The target is the molecular chaperone DnaJ from Flavobacterium.

Target sequence: MKKIVVITVFIITNSLFAQENKAFHPELFNQKVITKIATLEKTHPVSFFEEARKYYKNGNVNESALLFYVGQLRYRYYILAHPDTKPDGDKAIFASLTNVLGQEINYKLGENIENYIKIVEATIDYSKQSDYQFYSIKESPENYEKVINGLIGLKNHLVANKEQFIAKRKENAKK

Starting minibinder: DFDDFDDDDDYFIDFWEPLSDDKIKKLGKILKKLYKKHKGNPLAQKVLKEGFEMLKEIWRRNR

Folding the sequences together gives this model.
């Protein structure tokens, strides 16, 4: 009986996402990025970092951030579901690329914490409404829930500490 | 050592400061080592190379 609620939510979420003519957070994103993400659904999550870099270089920070955070969530999900990864395998690639690209994107997002919160919210929305076809959510639903909850934790942290982060960012920017 | 960048429980990547020169140099060494170790994985090598190119761009920008 507990699984009926989970299945119902998944079906309803997919139906809403599959509705034609609904733009995905159009105040935040050029919709071409949503089409780009769809082309990556069957690829290893490292591909999201490649596309995020391209958008970042073009000055499309919001779209770059969406690609980065969806990719990070899916890569973390994949790593959790494959606990025998070697130290120099997916974990090392994930950590190094996250530090290069993620710190750059996050620094730009930190210029507007309200926008940052909206991007994280949009990432959560997208990730709840879509299946990850390279390694389906069905393969490890508990690990997918964990990575979603981690991103919710980031959102809550930004909301709770917004004013402190704005002040800290201004102080560091004076250097 | 690849363990230097283990962030298993950390979605909270630092956004207070841009990448420092020391971190850029450390990441550059790591990306080069990973690139060599993943010769059998063309996608990983491509993205690792692109990450290294991004570090060079950041280095030039920070001058």
């Amino acid at each position: 009986m507990k699984k009926i609620v989970v299945i119902t939510v998944f079906i309803i979420t997919n139906s809403l996402f599959a509705q034609e003519n609904k733009a995905f957070h159009p105040e935040l994103f050029n919709q071409k990025v949503i089409t780009k993400i769809a082309t990556l659904e069957k690829t290893h999550p490292v591909s999201f970092f490649e596309e995020a870099r391209k958008y970042y270089k073009n000055g499309n920070v919001n779209e770059s951030a969406l690609l980065f955070y969806v990719g990070q969530l899916r890569y973390r999900y994949y790593i959790l579901a494959h606990p025998d990864t070697k130290p120099d395998g997916d974990k090392a690639i994930f950590a190094s690329l996250t530090n290069v690209l993620g710190q750059e994107i996050n620094y730009k997002l930190g210029e507007n914490i309200e926008n940052y919160i909206k991007i994280v919210e949009a990432t959560i929305d997208y990730s709840k409404q879509s299946d990850y076809q390279f390694y389906s959510i069905k393969e490890s639903p508990e690990n997918y829930e964990k990575v979603i909850n981690g991103l919710i934790g980031l959102k809550n942290h930004l909301v709770a500490n917004k004013e402190q982060f704005i002040a800290k960012r201004k102080e560091n920017a004076k250097k | 050592d690849f363990d230097d960048f283990d962030d298993d429980d950390d979605y909270f990547i630092d956004f207070w400061e841009p990448l420092s020169d020391d971190k850029i140099k450390k990441l550059g060494k790591i990306l080069k080592k990973l690139y060599k170790k993943h010769k059998g994985n063309p996608l990983a090598q491509k993205v690792l190379k692109e990450g290294f190119e991004m570090l060079k761009e950041i280095w030039r920008r920070n001058r």

None of these binders has been made or tested; their structures and binding effects are all predictions.

The first variant is p.Glu17Lys/p.Leu19Gln/p.Glu57Gln. In the binder's loop, Glu17 and Leu19 meet target Gln103, while Glu57 in helix 2 pairs with target Arg53 and Lys57. Predicted binding holds steady versus the starting design, which remains the incumbent. Lys17 keeps a backbone hydrogen bond to Gln103, Gln19 adds one to target Asn99, and Gln57 loses both salt bridges. Those bridges may be dispensable, or the changes may cancel.

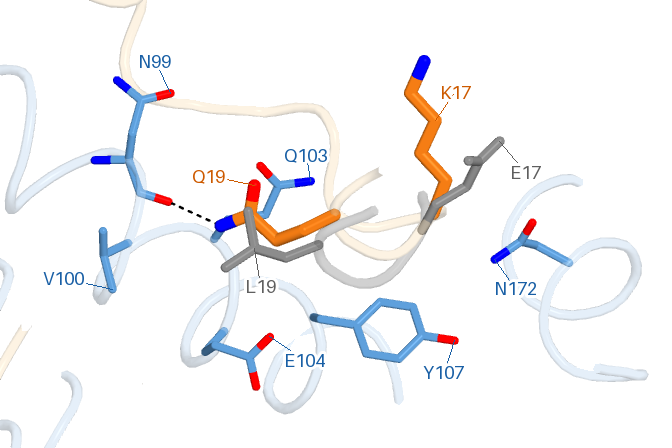
Mutations p.Leu19Gln and p.Glu17Lys near target Asn99 and Gln103, with old side chains gray, new ones orange and target residues blue. Only one of the repeated predictions is pictured each time, with dashes for its possible hydrogen bonds; some don't hold up in repeat predictions, and the text doesn't count them.

Next comes p.Phe2Leu/p.Asp14Tyr, both in the loop. Phe2 rests against target Pro87, Asp88 and Ala92, and Asp14 grazes target Gln103. The pair is predicted to leave the binder on par with the incumbent. Leu2 retains only Asp88 and Tyr14 stays peripheral, suggesting that neither original side chain is essential.

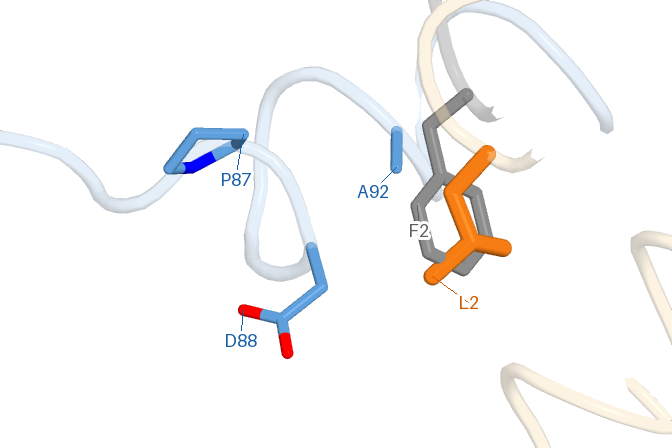
The p.Phe2Leu mutation beside target Pro87, Asp88 and Ala92.

In p.Phe12Leu/p.Leu43Tyr, the loop's Phe12 starts against target Gly153, Leu154 and His157, and Leu43 of helix 2 against target Val46. The variant is modelled as a worse binder than the incumbent. Leu12 gives up that packing for a backbone hydrogen bond to target Asn106, while Tyr43 still meets Val46. The missing ring at 12 is a likely cause, though the mutations are not separated.

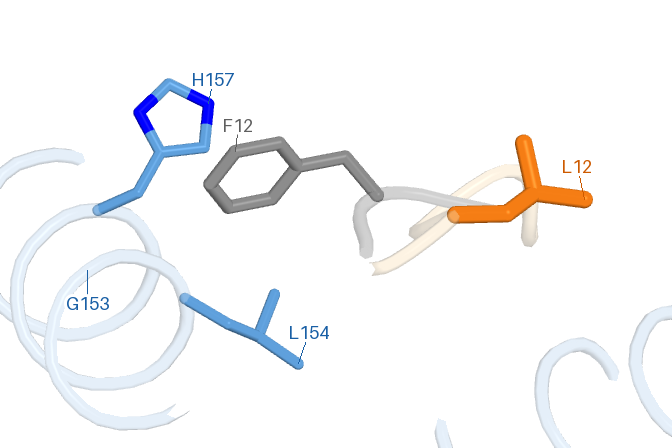
The p.Phe12Leu mutation with target Gly153, Leu154 and His157.

Now take p.Phe5Tyr/p.Tyr11Glu/p.Lys37His. Loop residue Tyr11 nestles among target Gln72, Arg76, Gly150 and Leu151 and hydrogen-bonds to the Val147 backbone. Phe5 touches target Ala95 and Asn99, and Lys37 in helix 1 pairs with target Asp88. Computed binding deteriorates versus the incumbent. Glu11 has no lasting contact, Tyr5 keeps only Ala95, and His37 replaces the salt bridge with a hydrogen bond. A carboxylate probably cannot stand in for a ring in that partly nonpolar pocket.

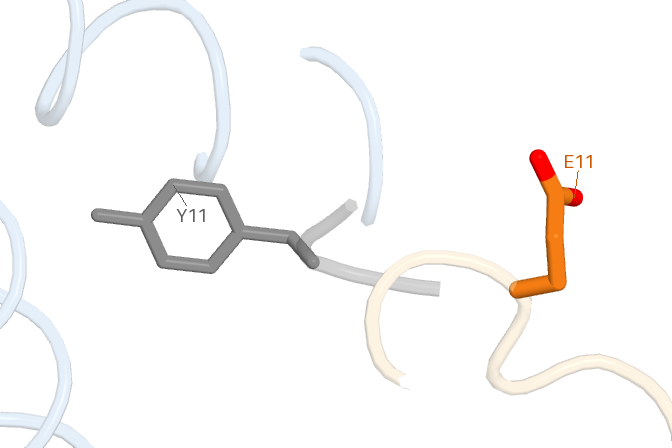
The p.Tyr11Glu site, with the old binder laid onto the new pose and no target residue near enough to draw.

The variant p.Phe2Leu/p.Lys46Gly/p.Leu55Pro revisits Phe2 and alters helix 2, where Lys46 forms a salt bridge with target Glu50 and Leu55 leans on target Val100. These mutations are expected to make the binder far inferior to the incumbent. Gly46 loses the bridge, although Pro55 still reaches Val100. Since Leu2 was tolerated earlier, the likely trouble is that lost bridge plus two residues that destabilize helices.

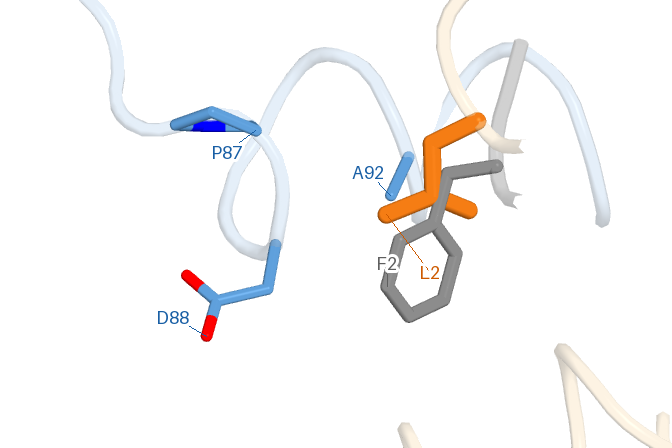
The p.Phe2Leu mutation in this variant, near target Pro87, Asp88 and Ala92.

The single mutation p.Trp16Ile replaces a loop residue that lies against target Phe165 and Lys168 and bonds through its backbone to target Asn172. This variant is predicted to be a better binder than the incumbent and takes its place. Ile16 preserves those contacts and adds packing against target Arg169 and Asn172, while binder Phe12 now reaches Phe165. The compact, branched side chain seems to let the loop settle more snugly.

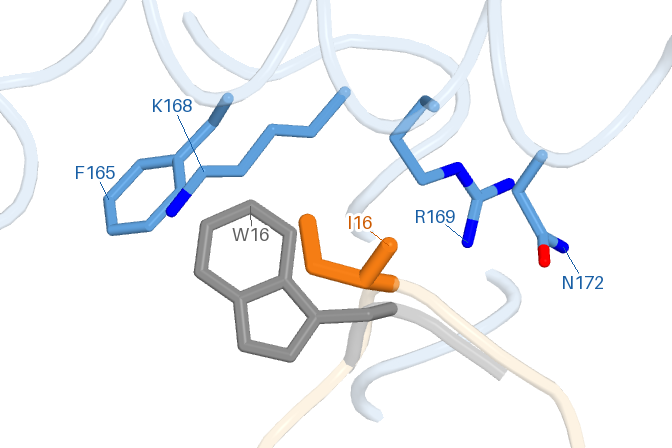
The p.Trp16Ile mutation among target Phe165, Lys168, Arg169 and Asn172.

With Ile16 carried forward, p.Ala44Gly/p.Glu50Asp/p.Leu55Asn changes helix 2. Ala44 skims target Ile93, binder Glu50 sits by target Arg53 and the like-charged target Glu50, and Leu55 covers target Val100. Modelled binding holds steady versus the incumbent. Asp50 forms a salt bridge with Arg53, and Asn55 keeps Val100 while hydrogen-bonding to target Gln103. Position 55 apparently need not be hydrophobic, which fits a backbone problem with the earlier proline.

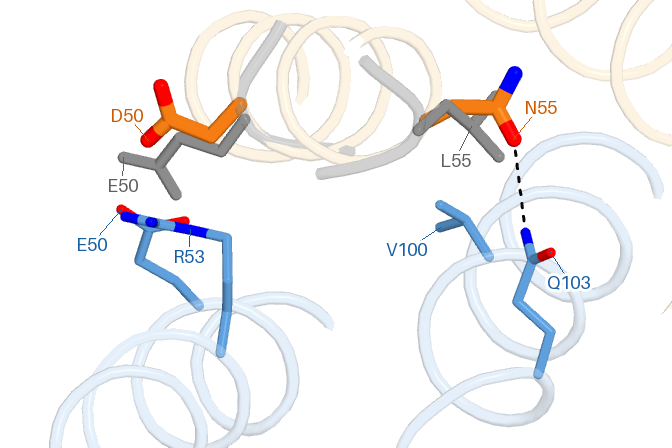
Mutations p.Glu50Asp and p.Leu55Asn with target Glu50, Arg53, Val100 and Gln103.

In p.Phe12Val/p.Lys23Ala/p.Leu48Val, Phe12 begins on target Leu154, His157 and Phe165, Lys23 hydrogen-bonds to target Asn99 and Gln103, and Leu48 contacts target Ile93 and Leu97. The combination is predicted to make the binder inferior to the incumbent. Val12 shifts to target Thr98 and Asn106, Ala23 disengages, and Val48 loses Leu97. Again a smaller residue at 12 leaves its patch, suggesting that the ring's reach matters.

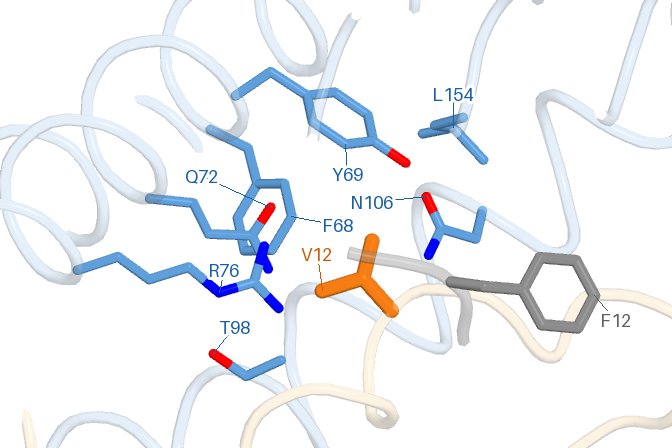
The p.Phe12Val mutation with target Gln72, Thr98, Asn106 and Leu154.

Back in helix 2 is p.Leu43Met/p.Met54Arg. Leu43 touches target Val46, and Met54 lies among target Arg53, Tyr56, Val100, Leu101 and Glu104. The variant is computed to be a far worse binder than the incumbent. Arg54 gains a salt bridge to Glu104 but loses Tyr56 and Leu101 and puts its charge beside Arg53; Met43 makes only glancing contacts. Repulsion and lost nonpolar packing probably outweigh the new bridge.

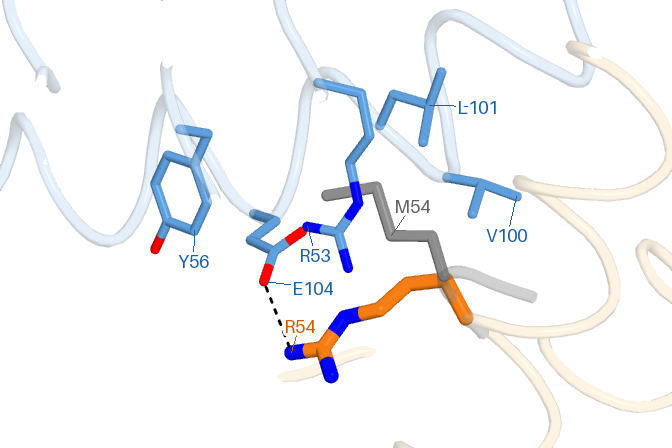
The p.Met54Arg mutation amid target Arg53, Tyr56, Val100, Leu101 and Glu104.

On its own, p.Lys23Thr replaces the helix 1 lysine that hydrogen-bonds to target Asn99 and Gln103. Predicted binding stays level with the incumbent. Thr23 makes no persistent contact, so those bonds seem to add little, perhaps because water satisfies the same groups.

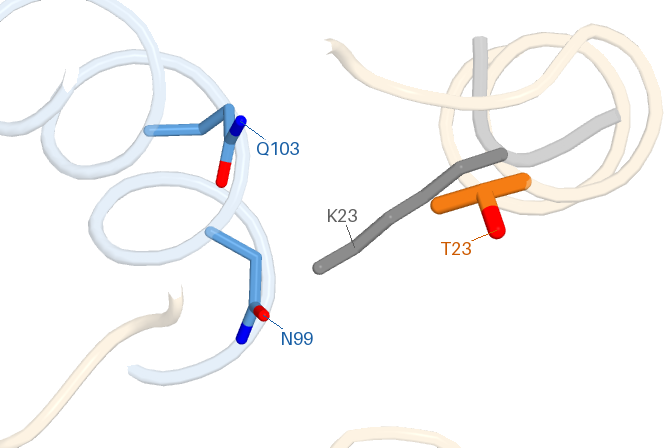
The p.Lys23Thr mutation near target Asn99 and Gln103.

Then p.Ile16Gly removes the side chain lying against target Phe165, Lys168, Arg169 and Asn172. It is expected to make the binder inferior to the incumbent. Gly16 keeps the backbone bond to Asn172 but none of the packing. The side chain therefore appears to matter, and glycine may also loosen the loop.

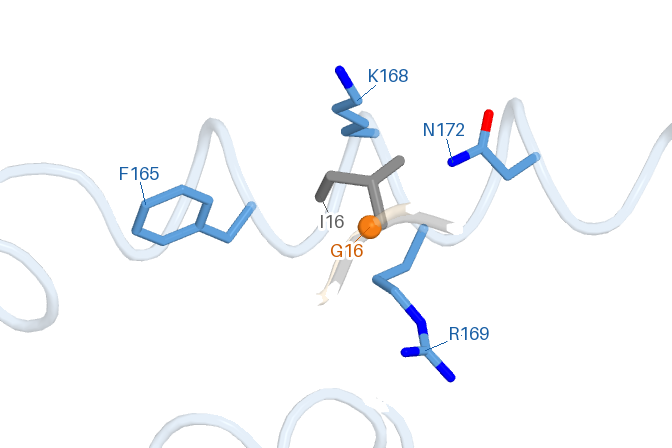
The p.Ile16Gly mutation with target Phe165, Lys168, Arg169 and Asn172.

In p.Asp9Met/p.Ile13Phe/p.Leu43Phe, Asp9 initially brushes target Arg76 and Lys146, Ile13 lies along target Thr98, Gly102 and Gln103, and Leu43 meets target Val46. This is modelled as a worse binder than the incumbent. Met9 picks up target Leu80 and Phe43 keeps Val46. Phe13, however, takes over target Leu154 and His157, while binder Phe12 moves toward Thr98. That rearrangement of the loop may be the cost.

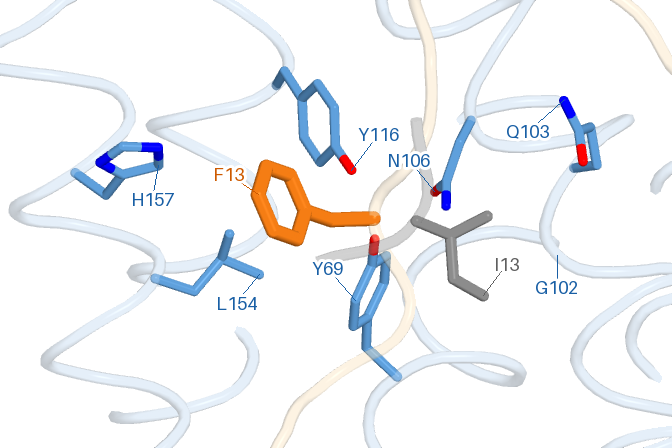
The p.Ile13Phe mutation with target Gly102, Gln103, Leu154 and His157.

Next is p.Phe5Asn/p.Pro18Ile/p.Ile30Asn. Phe5 contacts target Ala95 and Asn99, the loop's Pro18 rests on target Tyr107, and Ile30 in helix 1 hardly reaches target Ser96. Computed binding deteriorates sharply versus the incumbent. Asn5 lets go, while the other two positions keep their partners. These contacts hardly explain so large a drop; losing proline's rigidity or disturbing the binder's own helical packing could contribute.

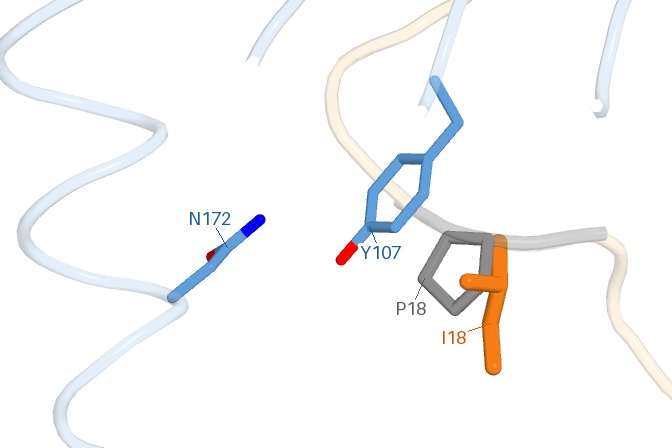
The p.Pro18Ile mutation near target Tyr107 and Asn172.

The variant p.Phe2Ile/p.Ile13Lys changes Phe2, now on target Asp88 and Ala92, and Ile13, on target Thr98, Gly102 and Gln103. It is predicted to leave the binder on par with the incumbent. Ile2 holds Ala92, and Lys13 holds Thr98 despite approaching the positive target Arg76. Lysine's aliphatic stem may partly substitute for isoleucine.

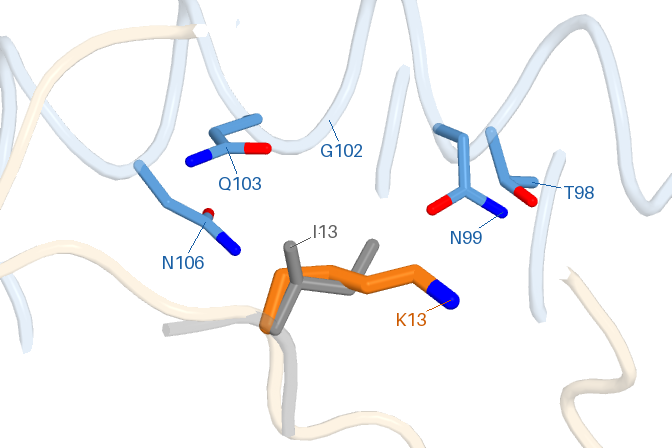
The p.Ile13Lys mutation beside target Thr98, Gly102, Gln103 and Asn106.

With p.Tyr11Trp/p.Leu19Met we return to the pocket, where Tyr11 now contacts target Gln72, Leu73, Arg76, Gly150, Leu151 and Leu154; Leu19 lies on target Gln103. The variant is modelled as a better binder than the incumbent, and both mutations are kept. Trp11 gives up the hydrogen bond to target Val147 but packs against it and target Tyr69, while Met19 adds target Val100. Fuller occupation of the pocket is a plausible reason, though either mutation could contribute.

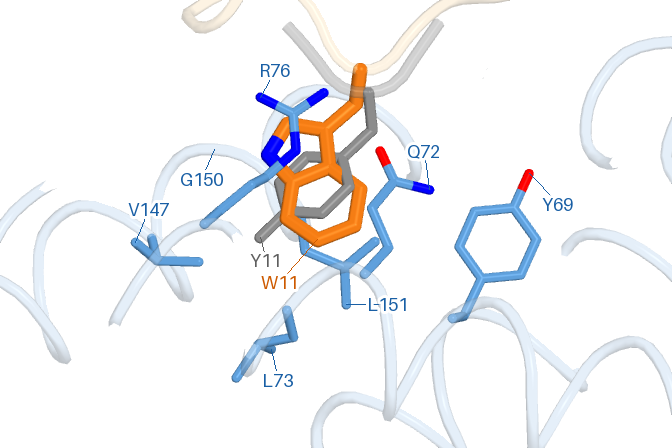
The p.Tyr11Trp mutation among target Tyr69, Gln72, Leu73, Arg76, Val147 and Leu151.

On that background comes p.Phe5Leu/p.Trp11Phe/p.Ala44Lys. Phe5 touches target Asn99, Trp11 fills its pocket, and Ala44 just reaches target Ile93. Predicted binding holds steady versus the incumbent, which stays. Phe11 keeps every pocket partner except Val147, Leu5 moves to target Ala95 and Ser96, and Lys44 lies against target His44 and Ile93 with a salt bridge to Asp90. A smaller ring may suffice, or gains elsewhere may mask its cost.

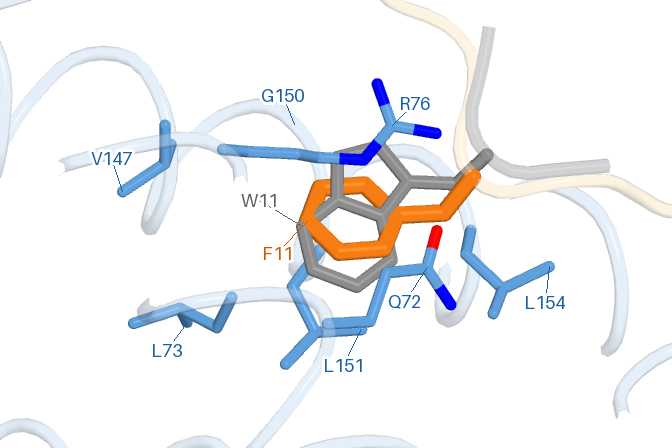
The p.Trp11Phe mutation with target Gln72, Leu73, Arg76, Val147 and Leu154.

In p.Phe2Tyr/p.Ile13Ser/p.Leu43Trp, Phe2 starts on target Asp88 and Ala92, Ile13 on target Thr98, Gly102 and Gln103, and Leu43 on target Val46. The mutations are expected to make the binder far inferior to the incumbent. Tyr2 keeps its partners and Trp43 adds target His44, but Ser13 merely grazes target Asn106, and binder Ile16 slips off target Phe165. Serine may be too short to pack as isoleucine or lysine does, although the bulky Trp43 could share the blame.

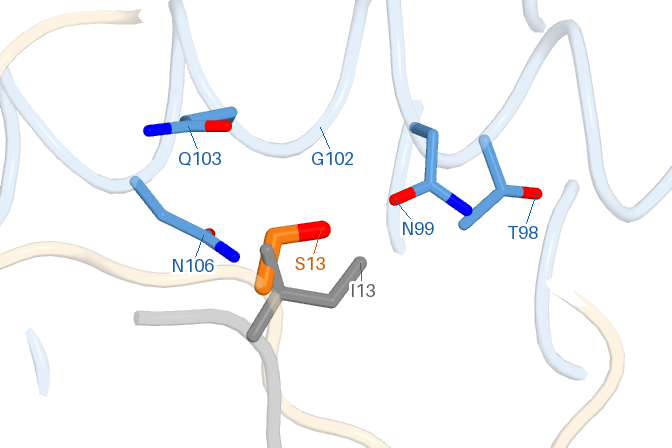
The p.Ile13Ser mutation near target Thr98, Gly102, Gln103 and Asn106.

Consider p.Asp6Tyr/p.Lys33His/p.Ala44Lys. The loop's Asp6 forms a salt bridge with target Lys91, Lys33 in helix 1 has no stable target partner, and Ala44 skims target Ile93. This variant is predicted to be a better binder than the incumbent and replaces it. Tyr6 lies against target Ile79, Lys91 and Phe94, His33 hydrogen-bonds to target Asp88, and Lys44 again pairs with target Asp90. Binder Asp3 also gains a backbone bond to target Pro87. The gain probably reflects a broader hold on this region, with no mutation isolated as its source.

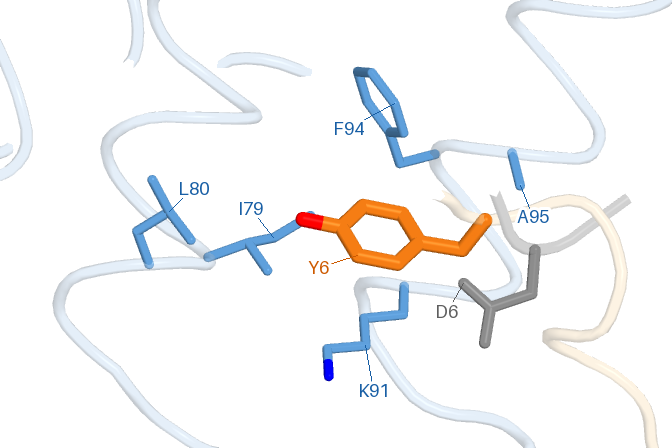
The p.Asp6Tyr mutation with target Ile79, Leu80, Lys91, Phe94 and Ala95.

That design is the best overall, carrying p.Asp6Tyr/p.Tyr11Trp/p.Trp16Ile/p.Leu19Met/p.Lys33His/p.Ala44Lys. It is predicted to bind far better than the starting design, with a confidently modelled interface.

Final sequence: DFDDFYDDDDWFIDFIEPMSDDKIKKLGKILKHLYKKHKGNPLKQKVLKEGFEMLKEIWRRNR

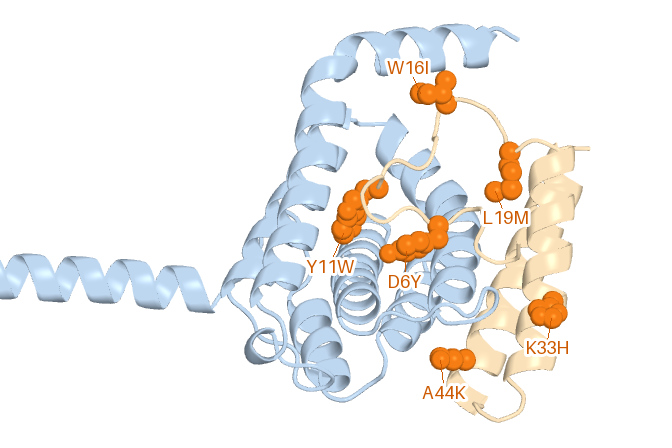
The whole final complex, with the target pale blue, the binder pale orange and side chains that differ from the start as orange spheres.

The predictions favor a binder whose loop lays nonpolar side chains against the target's helices. That means an aromatic at 11 for the pocket around target Leu73 and Leu151, phenylalanine at 12 for target Leu154 and His157, and isoleucine at 16, ahead of tryptophan or glycine, by target Phe165. Position 13 seems to need enough length to reach target Thr98 without displacing binder Phe12. Binder Phe15 packs extensively around target Ile113, Tyr116 and Leu158, but is never varied.

Along the binder's helices, the models favor keeping Met54 against target Tyr56 and Leu101. Keeping Leu43 is also prudent, since every variant changing it falls behind, though always alongside other mutations. Binder Tyr6, His33 and Lys44 are favored as a group, supplying a ring for target Ile79 and Phe94 and polar partners for target Asp88 and Asp90. Binder positions 2 and 23 look more forgiving. The predictions argue against a carboxylate at 11, smaller aliphatics at 12, positive charge at 54 and proline within helix 2, although each of those warnings is inferred from combined mutations.